# Mutational analysis of a nanobody against a CRM domain

The target was a CRM domain-containing protein from Thermoprotei, possibly a single domain of it: MSSEKEFRRKLERRDVNRIMSTEKAVIRIGVKGLTEGLLNEIKRQLNARGVIKIRVLKSVREKITEEDLKEFLRKINARIISRRGYVYLVAKT

The starting nanobody had the sequence: QVQLQESGGGLVQPGGSLRLSCAASGSLSGYGIAGWYRQPPGKQREWVATIVGDDIIVYADSVKGRFAISRDNAKNTVYLQMNDLKPEDTAVYYCNARRGDDDSWGQGTQVTVSS

Predicted starting complex, target first:
Amino acid sequence: MSSEKEFRRKLERRDVNRIMSTEKAVIRIGVKGLTEGLLNEIKRQLNARGVIKIRVLKSVREKITEEDLKEFLRKINARIISRRGYVYLVAKT
Amino acid sequence: QVQLQESGGGLVQPGGSLRLSCAASGSLSGYGIAGWYRQPPGKQREWVATIVGDDIIVYADSVKGRFAISRDNAKNTVYLQMNDLKPEDTAVYYCNARRGDDDSWGQGTQVTVSS
Repeated sequence: MSSEKEFRRKLERRDVNRIMSTEKAVIRIGVKGLTEGLLNEIKRQLNARGVIKIRVLKSVREKITEEDLKEFLRKINARIISRRGYVYLVAKT
Repeated sequence: QVQLQESGGGLVQPGGSLRLSCAASGSLSGYGIAGWYRQPPGKQREWVATIVGDDIIVYADSVKGRFAISRDNAKNTVYLQMNDLKPEDTAVYYCNARRGDDDSWGQGTQVTVSS
């Protein structure tokens, strides 16, 4: 891997890490889980902002997998563009 | 909080092109998410495009294939290249940059697409 590729990759990782640590989580997924009400709210937020941060709370983090969230988001033509632990950046497809 | 100023709007015929610029008063390095919005006459502001970092890009369906968002961190500027413009693209265009709870908005630039 060339030095320029490695440098650019480091810059991209730094931006995503900063975003994941500083961007406000608009949606929190708690004990109620992956409900139709939650899906509608995610759709509204994506239509308004294009990209949002979603946090899976401690109470359900072992019950809701990344695959569960992908299937849930697919219903509204949305996708996960980045993950760090239990925090996800989500965008419209 | 950074101050944003859009420029590059104007009157253009259908099928034409414009390039919008959004200049920041300071560093955009802390603002990982930037985007463009527009408010058509008599309508609510609507989302147009978002860039995350410098390479993850998403567009509203109505502009896909015609518009291209980019950013130049060295110049602290976000761009919107608009091609194949249509009358329905007529709006005030706003630049936005996000950092945590901080949503910074520009003043807007008018784009009018008319014969």

The site combined a charged target helix, running through Asp15, Arg18 and Ile19, with the turn around Arg49 and the hydrophobic strand residues Val51 and Ile81. Numbering is sequential along each chain and follows no antibody scheme. All structures and binding changes described here were computed, and none was observed experimentally. Each step mutated the nanobody and was compared with the parent sequence, the best design up to that point.

## The three loops and the target helix

The first step changed serine 29 to threonine, tyrosine 31 to glutamate, arginine 98 to glutamine and glycine 100 to tyrosine. Ser29 and Gly100 had made backbone hydrogen bonds to target Arg18 and Thr22, Arg98 had contacted target Arg49 and Val51, and Tyr31 had no steady partner. The set was computed to be unfavorable. No reliable pose emerged, leaving the cause unresolved.

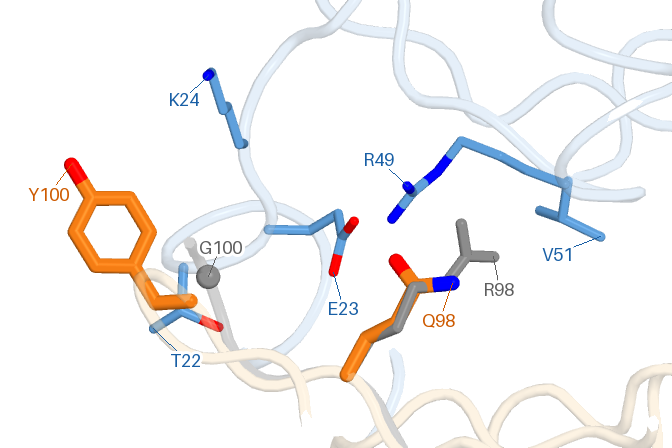
Arginine 98 to glutamine and glycine 100 to tyrosine, overlaid on the parent pose near target Thr22, Arg49 and Val51, with old side chains gray, new ones orange and target residues blue. In every panel, a dashed line is a polar contact in that particular model; a bond that most other predictions lack is treated as absent in the text.

Next came glycine 32 to alanine, glycine 53 to valine, isoleucine 56 to leucine and arginine 98 to glutamate. Both glycines had grazed the target helix, Ile56 had rested on target Ile81, and Arg98 was as before. A large loss was predicted. The variant could not be placed with confidence, and no mutation could be singled out.

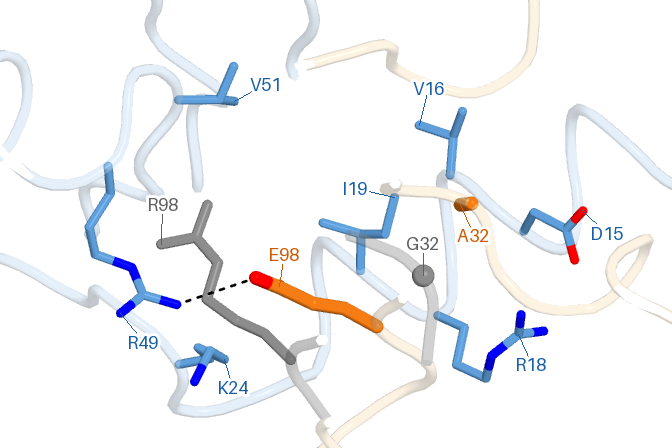
Arginine 98 to glutamate and glycine 32 to alanine, with target Arg18, Ile19 and Arg49.

The third step combined glycine 30 to glutamine, glycine 53 to serine, aspartate 54 to serine and isoleucine 57 to threonine. Gly30 had hydrogen-bonded to target Arg18, Gly53 and Asp54 had lain near target Asp15, and Ile57 had no steady contact. The combination was predicted to boost binding and became the parent sequence. The bond at position 30 disappeared, while nanobody Val58 gained contact with target Ala91. Removing repulsion between two aspartates may have helped, although that mutation was not isolated.

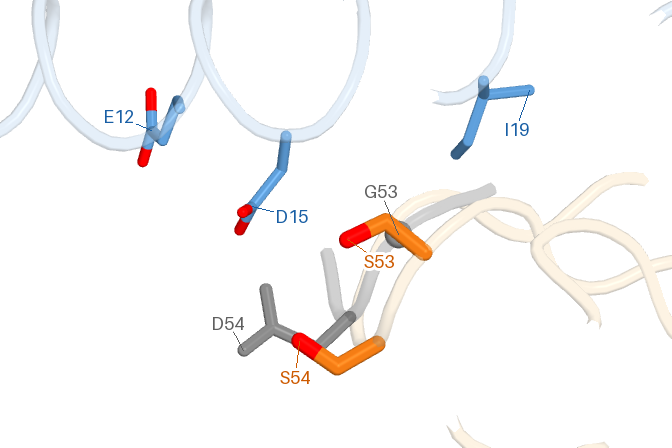
Glycine 53 to serine and aspartate 54 to serine, with target Glu12, Asp15 and Ile19.

CDR2 then received valine 52 to glycine, serine 53 to leucine, isoleucine 56 to phenylalanine and threonine 57 to glutamine. Val52 had packed against target Val51, while the others had only brushed the target. These mutations were computed to be strongly unfavorable. Phe56 reached target Ile19, Val51 and Ile81, and Leu53 met target Asp15 and Arg18, but the pose shifted, suggesting that the reshaped loop no longer fitted its original seat.

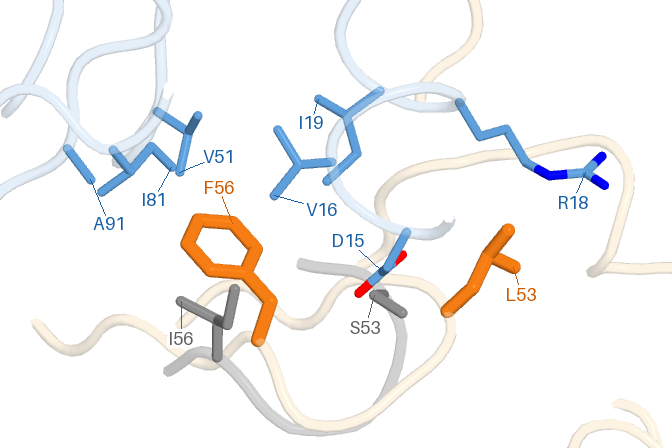
Isoleucine 56 to phenylalanine and serine 53 to leucine, with target Asp15, Ile19, Val51 and Ile81.

## CDR3 and the base of CDR1

Changing arginine 98 to lysine altered a residue that lay near target Arg49 and hydrogen-bonded to the backbone of target Val51. Predicted binding was essentially unchanged, and the parent sequence was kept. Lysine lost that bond, but a new one from nanobody Trp47 to the target Arg49 backbone may have compensated.

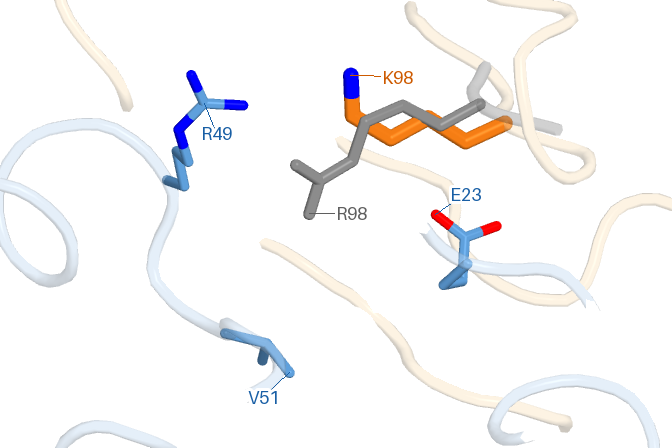
Arginine 98 to lysine, with target Glu23, Arg49 and Val51.

Alanine 34 to leucine concerned a CDR1 position with no steady target contact. The result was a predicted gain, and the mutation was carried forward. Leu34 also stayed clear of the target, yet nanobody Val52 now reached target Ile81 and nanobody Arg98 formed a salt bridge with target Glu23. The larger side chain may have supported the loops from within.

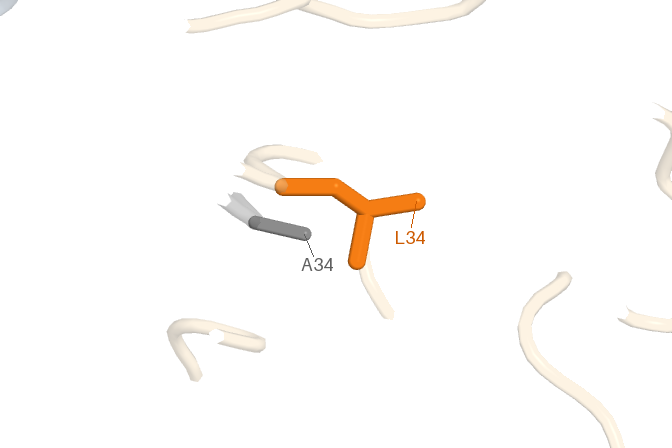
Alanine 34 to leucine, with no target residue close enough to be drawn.

In CDR3, arginine 99 to isoleucine replaced another residue without a steady partner. It was predicted to diminish binding. Isoleucine only grazed target Glu23, so the contacts offered little explanation, though a positive charge near that glutamate may have been useful.

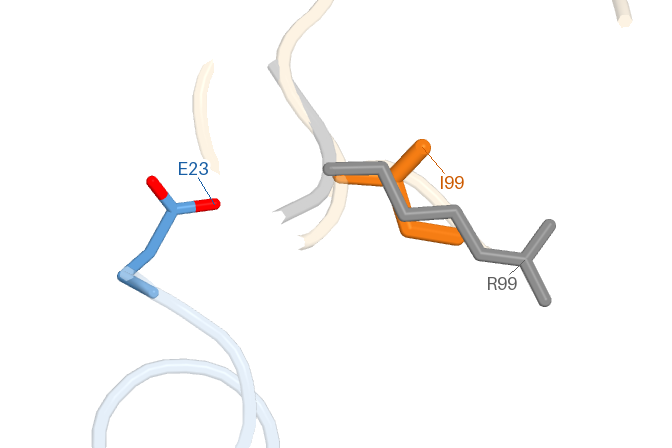
Arginine 99 to isoleucine, with target Glu23.

The following step joined glycine 32 to leucine, leucine 34 to methionine, serine 53 to phenylalanine and arginine 98 to glutamate. Gly32 had brushed target Ile19, Leu34 had touched nothing, Ser53 now hydrogen-bonded to target Asp15, and Arg98 had linked target Glu23, Arg49 and Val51. A loss was predicted. Leu32 and Phe53 both packed against target Val16, and Glu98 paired with target Arg49, but these additions apparently did not repay the lost hydrogen bonds and Glu23 contacts.

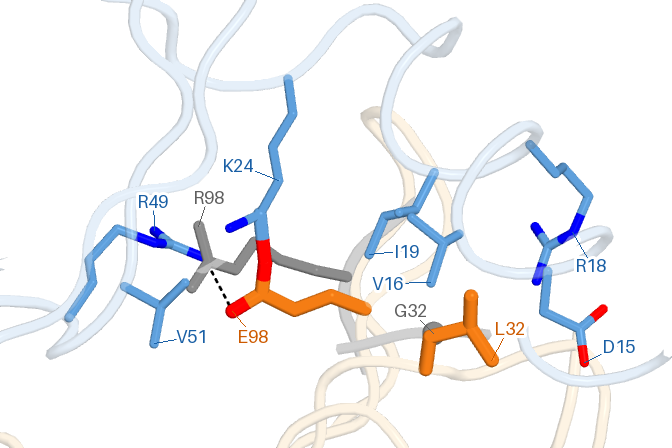
Arginine 98 to glutamate and glycine 32 to leucine, with target Val16, Ile19 and Arg49.

Aspartate 103 to glycine removed a charge that had initially paired with target Arg49 but no longer had a steady partner. This was computed to be favorable and entered the parent sequence. Gly103 made no contact, but nanobody Gly100 gained a backbone hydrogen bond to target Glu23 and nanobody Ile56 reached target Leu11. Added flexibility or reduced negative charge may have let CDR3 settle.

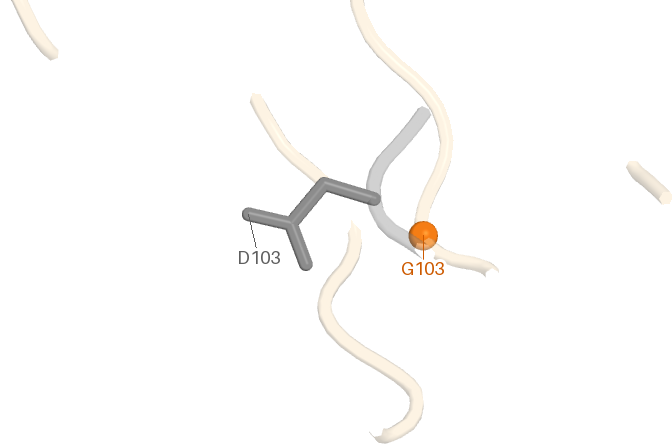
Aspartate 103 to glycine, with no target residue within drawing range.

Arginine 98 to glycine deleted a side chain that packed against target Glu23 and Arg49 and hydrogen-bonded to the backbones of target Arg49 and Val51. The deletion was predicted to diminish binding. Glycine scarcely reached Glu23, and the bond from nanobody Gly100 vanished, suggesting that the arginine's contacts outweighed its repulsion from Arg49.

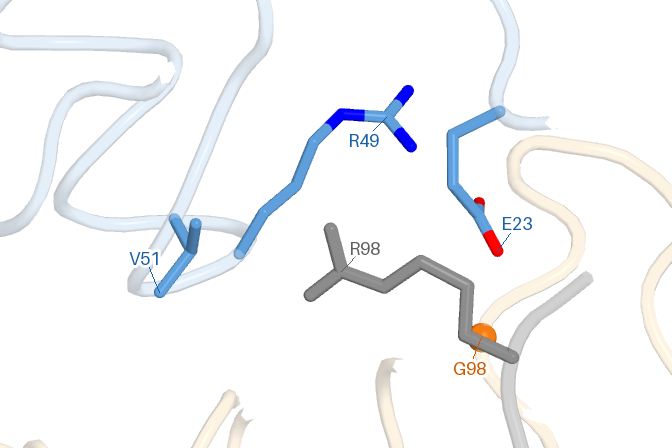
Arginine 98 to glycine, with target Glu23, Arg49 and Val51.

## The CDR2 tip and the target Glu23 loop

Aspartate 55 to glutamine altered a CDR2 residue lacking steady contacts. The change was computed to be neutral and was not retained. Glutamine merely skimmed target Lys10 and Leu11, consistent with a peripheral position.

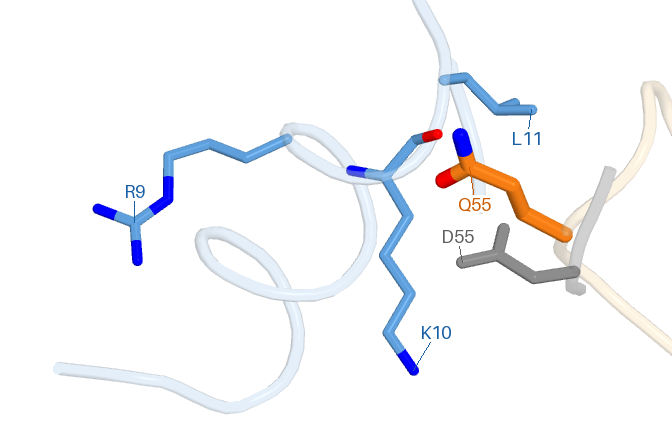
Aspartate 55 to glutamine, with target Arg9, Lys10 and Leu11.

Serine 53 to leucine, now made alone, replaced the hydroxyl bonded to target Asp15. A large predicted loss followed. Leucine pressed against target Asp15 and Ile19, the pose shifted, and nanobody Ile56 left target Leu11. A bulky nonpolar group probably suited this carboxylate poorly.

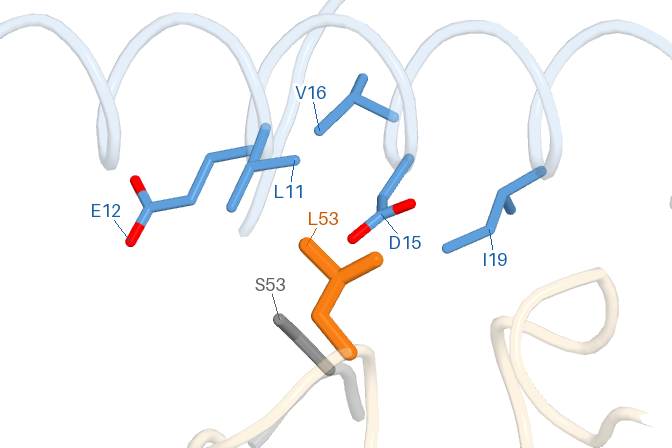
Serine 53 to leucine, with target Leu11, Asp15 and Ile19.

Arginine 98 to proline again removed the link to target Glu23, Arg49 and Val51. It was computed to be highly unfavorable. As with glycine, only a slight touch on Glu23 remained and the nanobody Gly100 bond was lost. Proline's constrained backbone may explain the heavier cost.

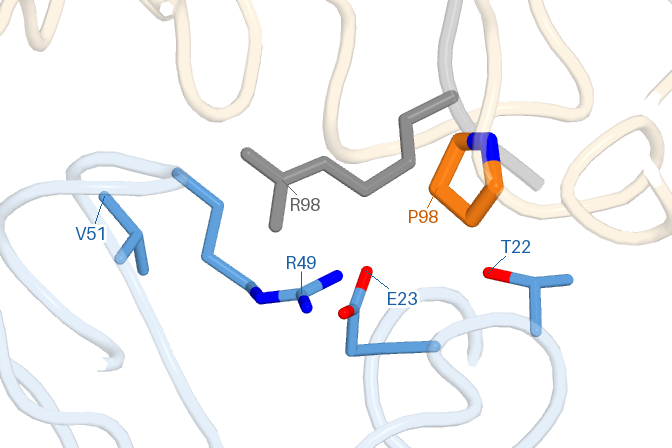
Arginine 98 to proline, with target Thr22, Glu23, Arg49 and Val51.

Glycine 100 to methionine added a side chain where the backbone had bonded to target Glu23. A loss was predicted. Methionine packed against target Thr22 but gave up the hydrogen bond, which may have depended on glycine's conformational freedom.

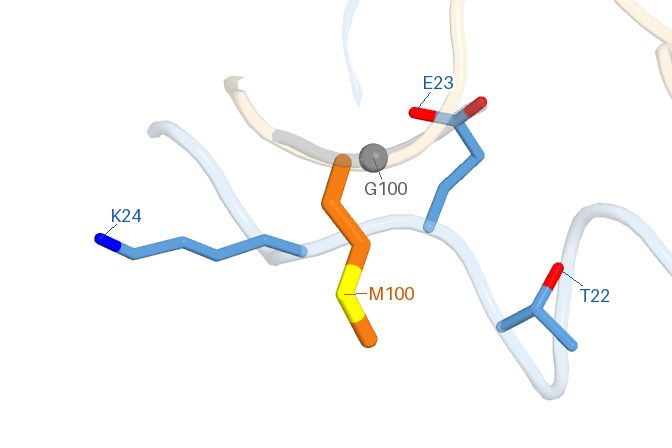
Glycine 100 to methionine, with target Thr22, Glu23 and Lys24.

## The target strands and their surroundings

A broader step made serine 29 to proline, serine 53 to leucine, valine 58 to leucine and glycine 100 to arginine. Ser29, Ser53 and Gly100 had hydrogen-bonded to target Arg18, Asp15 and Glu23 respectively, and Val58 had rested on target Gly50 and Lys92. The set was predicted to diminish binding sharply. It gave no dependable pose, and Leu53, already costly alone, probably contributed.

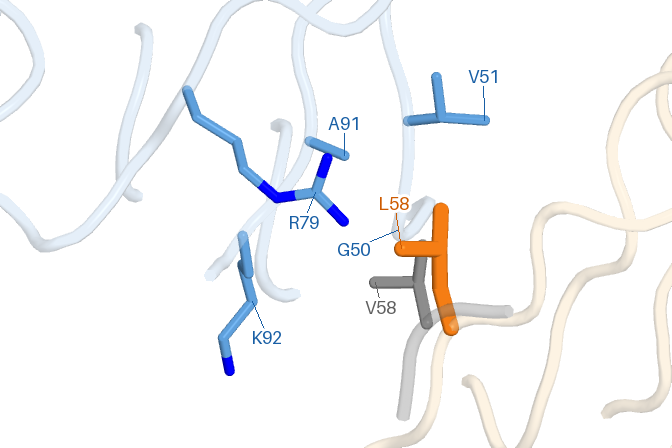
Valine 58 to leucine, with target Gly50, Ala91 and Lys92.

Isoleucine 33 to asparagine and threonine 50 to glutamine were then combined with serine 53 to valine and valine 58 to tryptophan. Ile33 had packed against target Ile19 and Glu23, Thr50 had contacted target Arg49 and Val51, and the other two were as above. The predicted loss was large. Without a trustworthy pose, disrupted packing was only a plausible explanation.

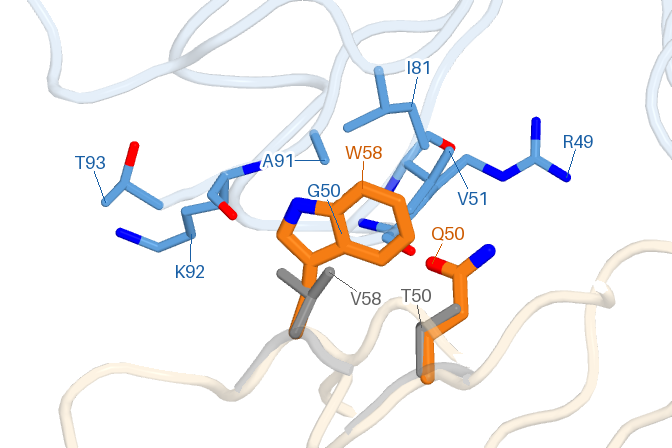
Valine 58 to tryptophan and threonine 50 to glutamine, overlaid on the parent pose near target Arg49, Gly50, Val51 and Lys92.

Arginine 98 to glutamate, made singly, reversed the charge lying between target Glu23 and Arg49. This was computed to be unfavorable. Glutamate lost the backbone hydrogen bonds and formed no bridge to Arg49, sitting instead near Glu23, which probably repelled it.

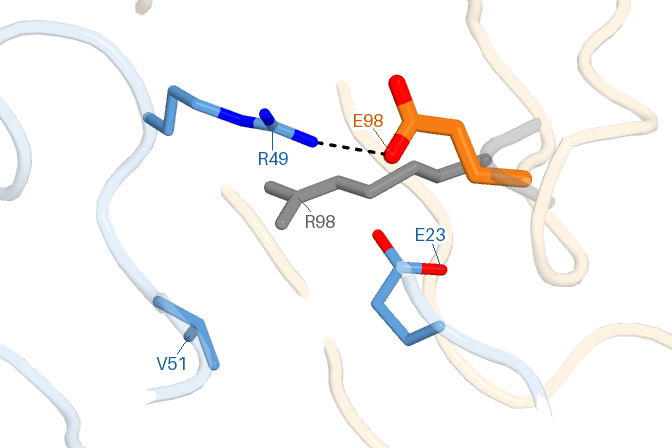
Arginine 98 to glutamate, with target Glu23, Arg49 and Val51.

Valine 52 to proline changed a residue nestled among target Leu11, Val51 and Ile81. Binding was predicted to diminish greatly. Proline kept only the Val51 contact, nanobody Ser53 and Ile56 lost their partners, and nanobody Asp55 approached the like-charged target Glu12, all suggesting a distorted CDR2.

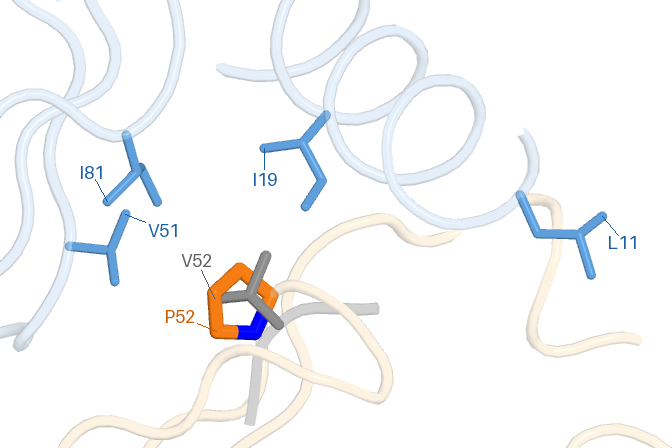
Valine 52 to proline, with target Leu11, Ile19, Val51 and Ile81.

Another step brought together glutamine 30 to tyrosine, isoleucine 33 to arginine, valine 52 to leucine and arginine 98 to asparagine. Gln30 had grazed target Arg18, Ile33 and Val52 had covered the hydrophobic patch around target Ile19 and Val51, and Arg98 had bonded to the target backbone. The outcome was a large predicted loss. No convincing pose was found, so the cause could not be apportioned.

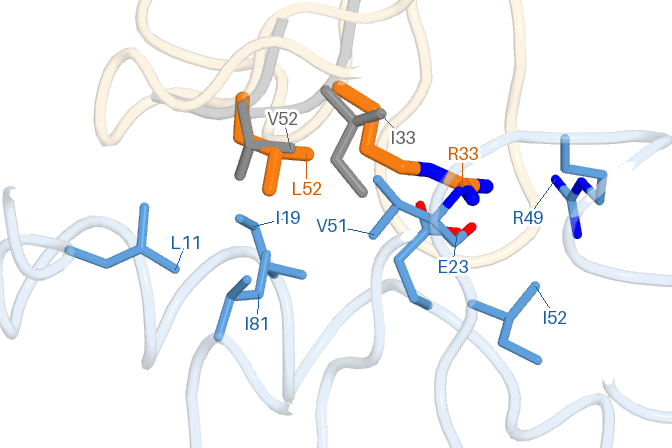
Valine 52 to leucine and isoleucine 33 to arginine, overlaid on the parent pose near target Ile19, Glu23, Val51 and Ile81.

## The interface as a whole

The best design was the parent sequence established at the ninth step: QVQLQESGGGLVQPGGSLRLSCAASGSLSQYGILGWYRQPPGKQREWVATIVSSDITVYADSVKGRFAISRDNAKNTVYLQMNDLKPEDTAVYYCNARRGDDGSWGQGTQVTVSS

It carried Gln30, Leu34, Ser53, Ser54, Thr57 and Gly103, and showed a large predicted gain over the start, with a confidently modelled interface.

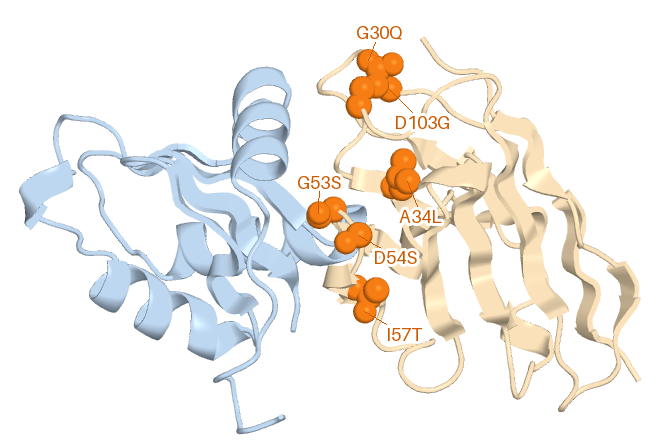
The final complex, with the target pale blue, the nanobody pale orange and side chains that differ from the start as orange spheres.

The predictions favored compact, branched side chains over the target's hydrophobic patch, with nanobody Val52 on target Leu11, Val51 and Ile81, flanked by nanobody Ile33 and Ile56. Nanobody Trp47, Thr50 and Val58 covered the target turn from Arg49 to Val51, and nanobody Asp61 and Asp101 paired with target Lys92 and Lys24, although none of these flanking or outer residues was tested alone.

Single mutations supported a small hydrogen-bonding residue at nanobody position 53, facing target Asp15, and a long basic residue at 98, where lysine matched arginine in an earlier parent sequence. They also favored arginine at 99, glycine at 100 and, away from direct contact, leucine at 34 and glycine at 103. The predictions argued against nonpolar bulk at 53, proline at 52 or 98, and glycine or glutamate at 98, however attractive an acid might seem beside target Arg49.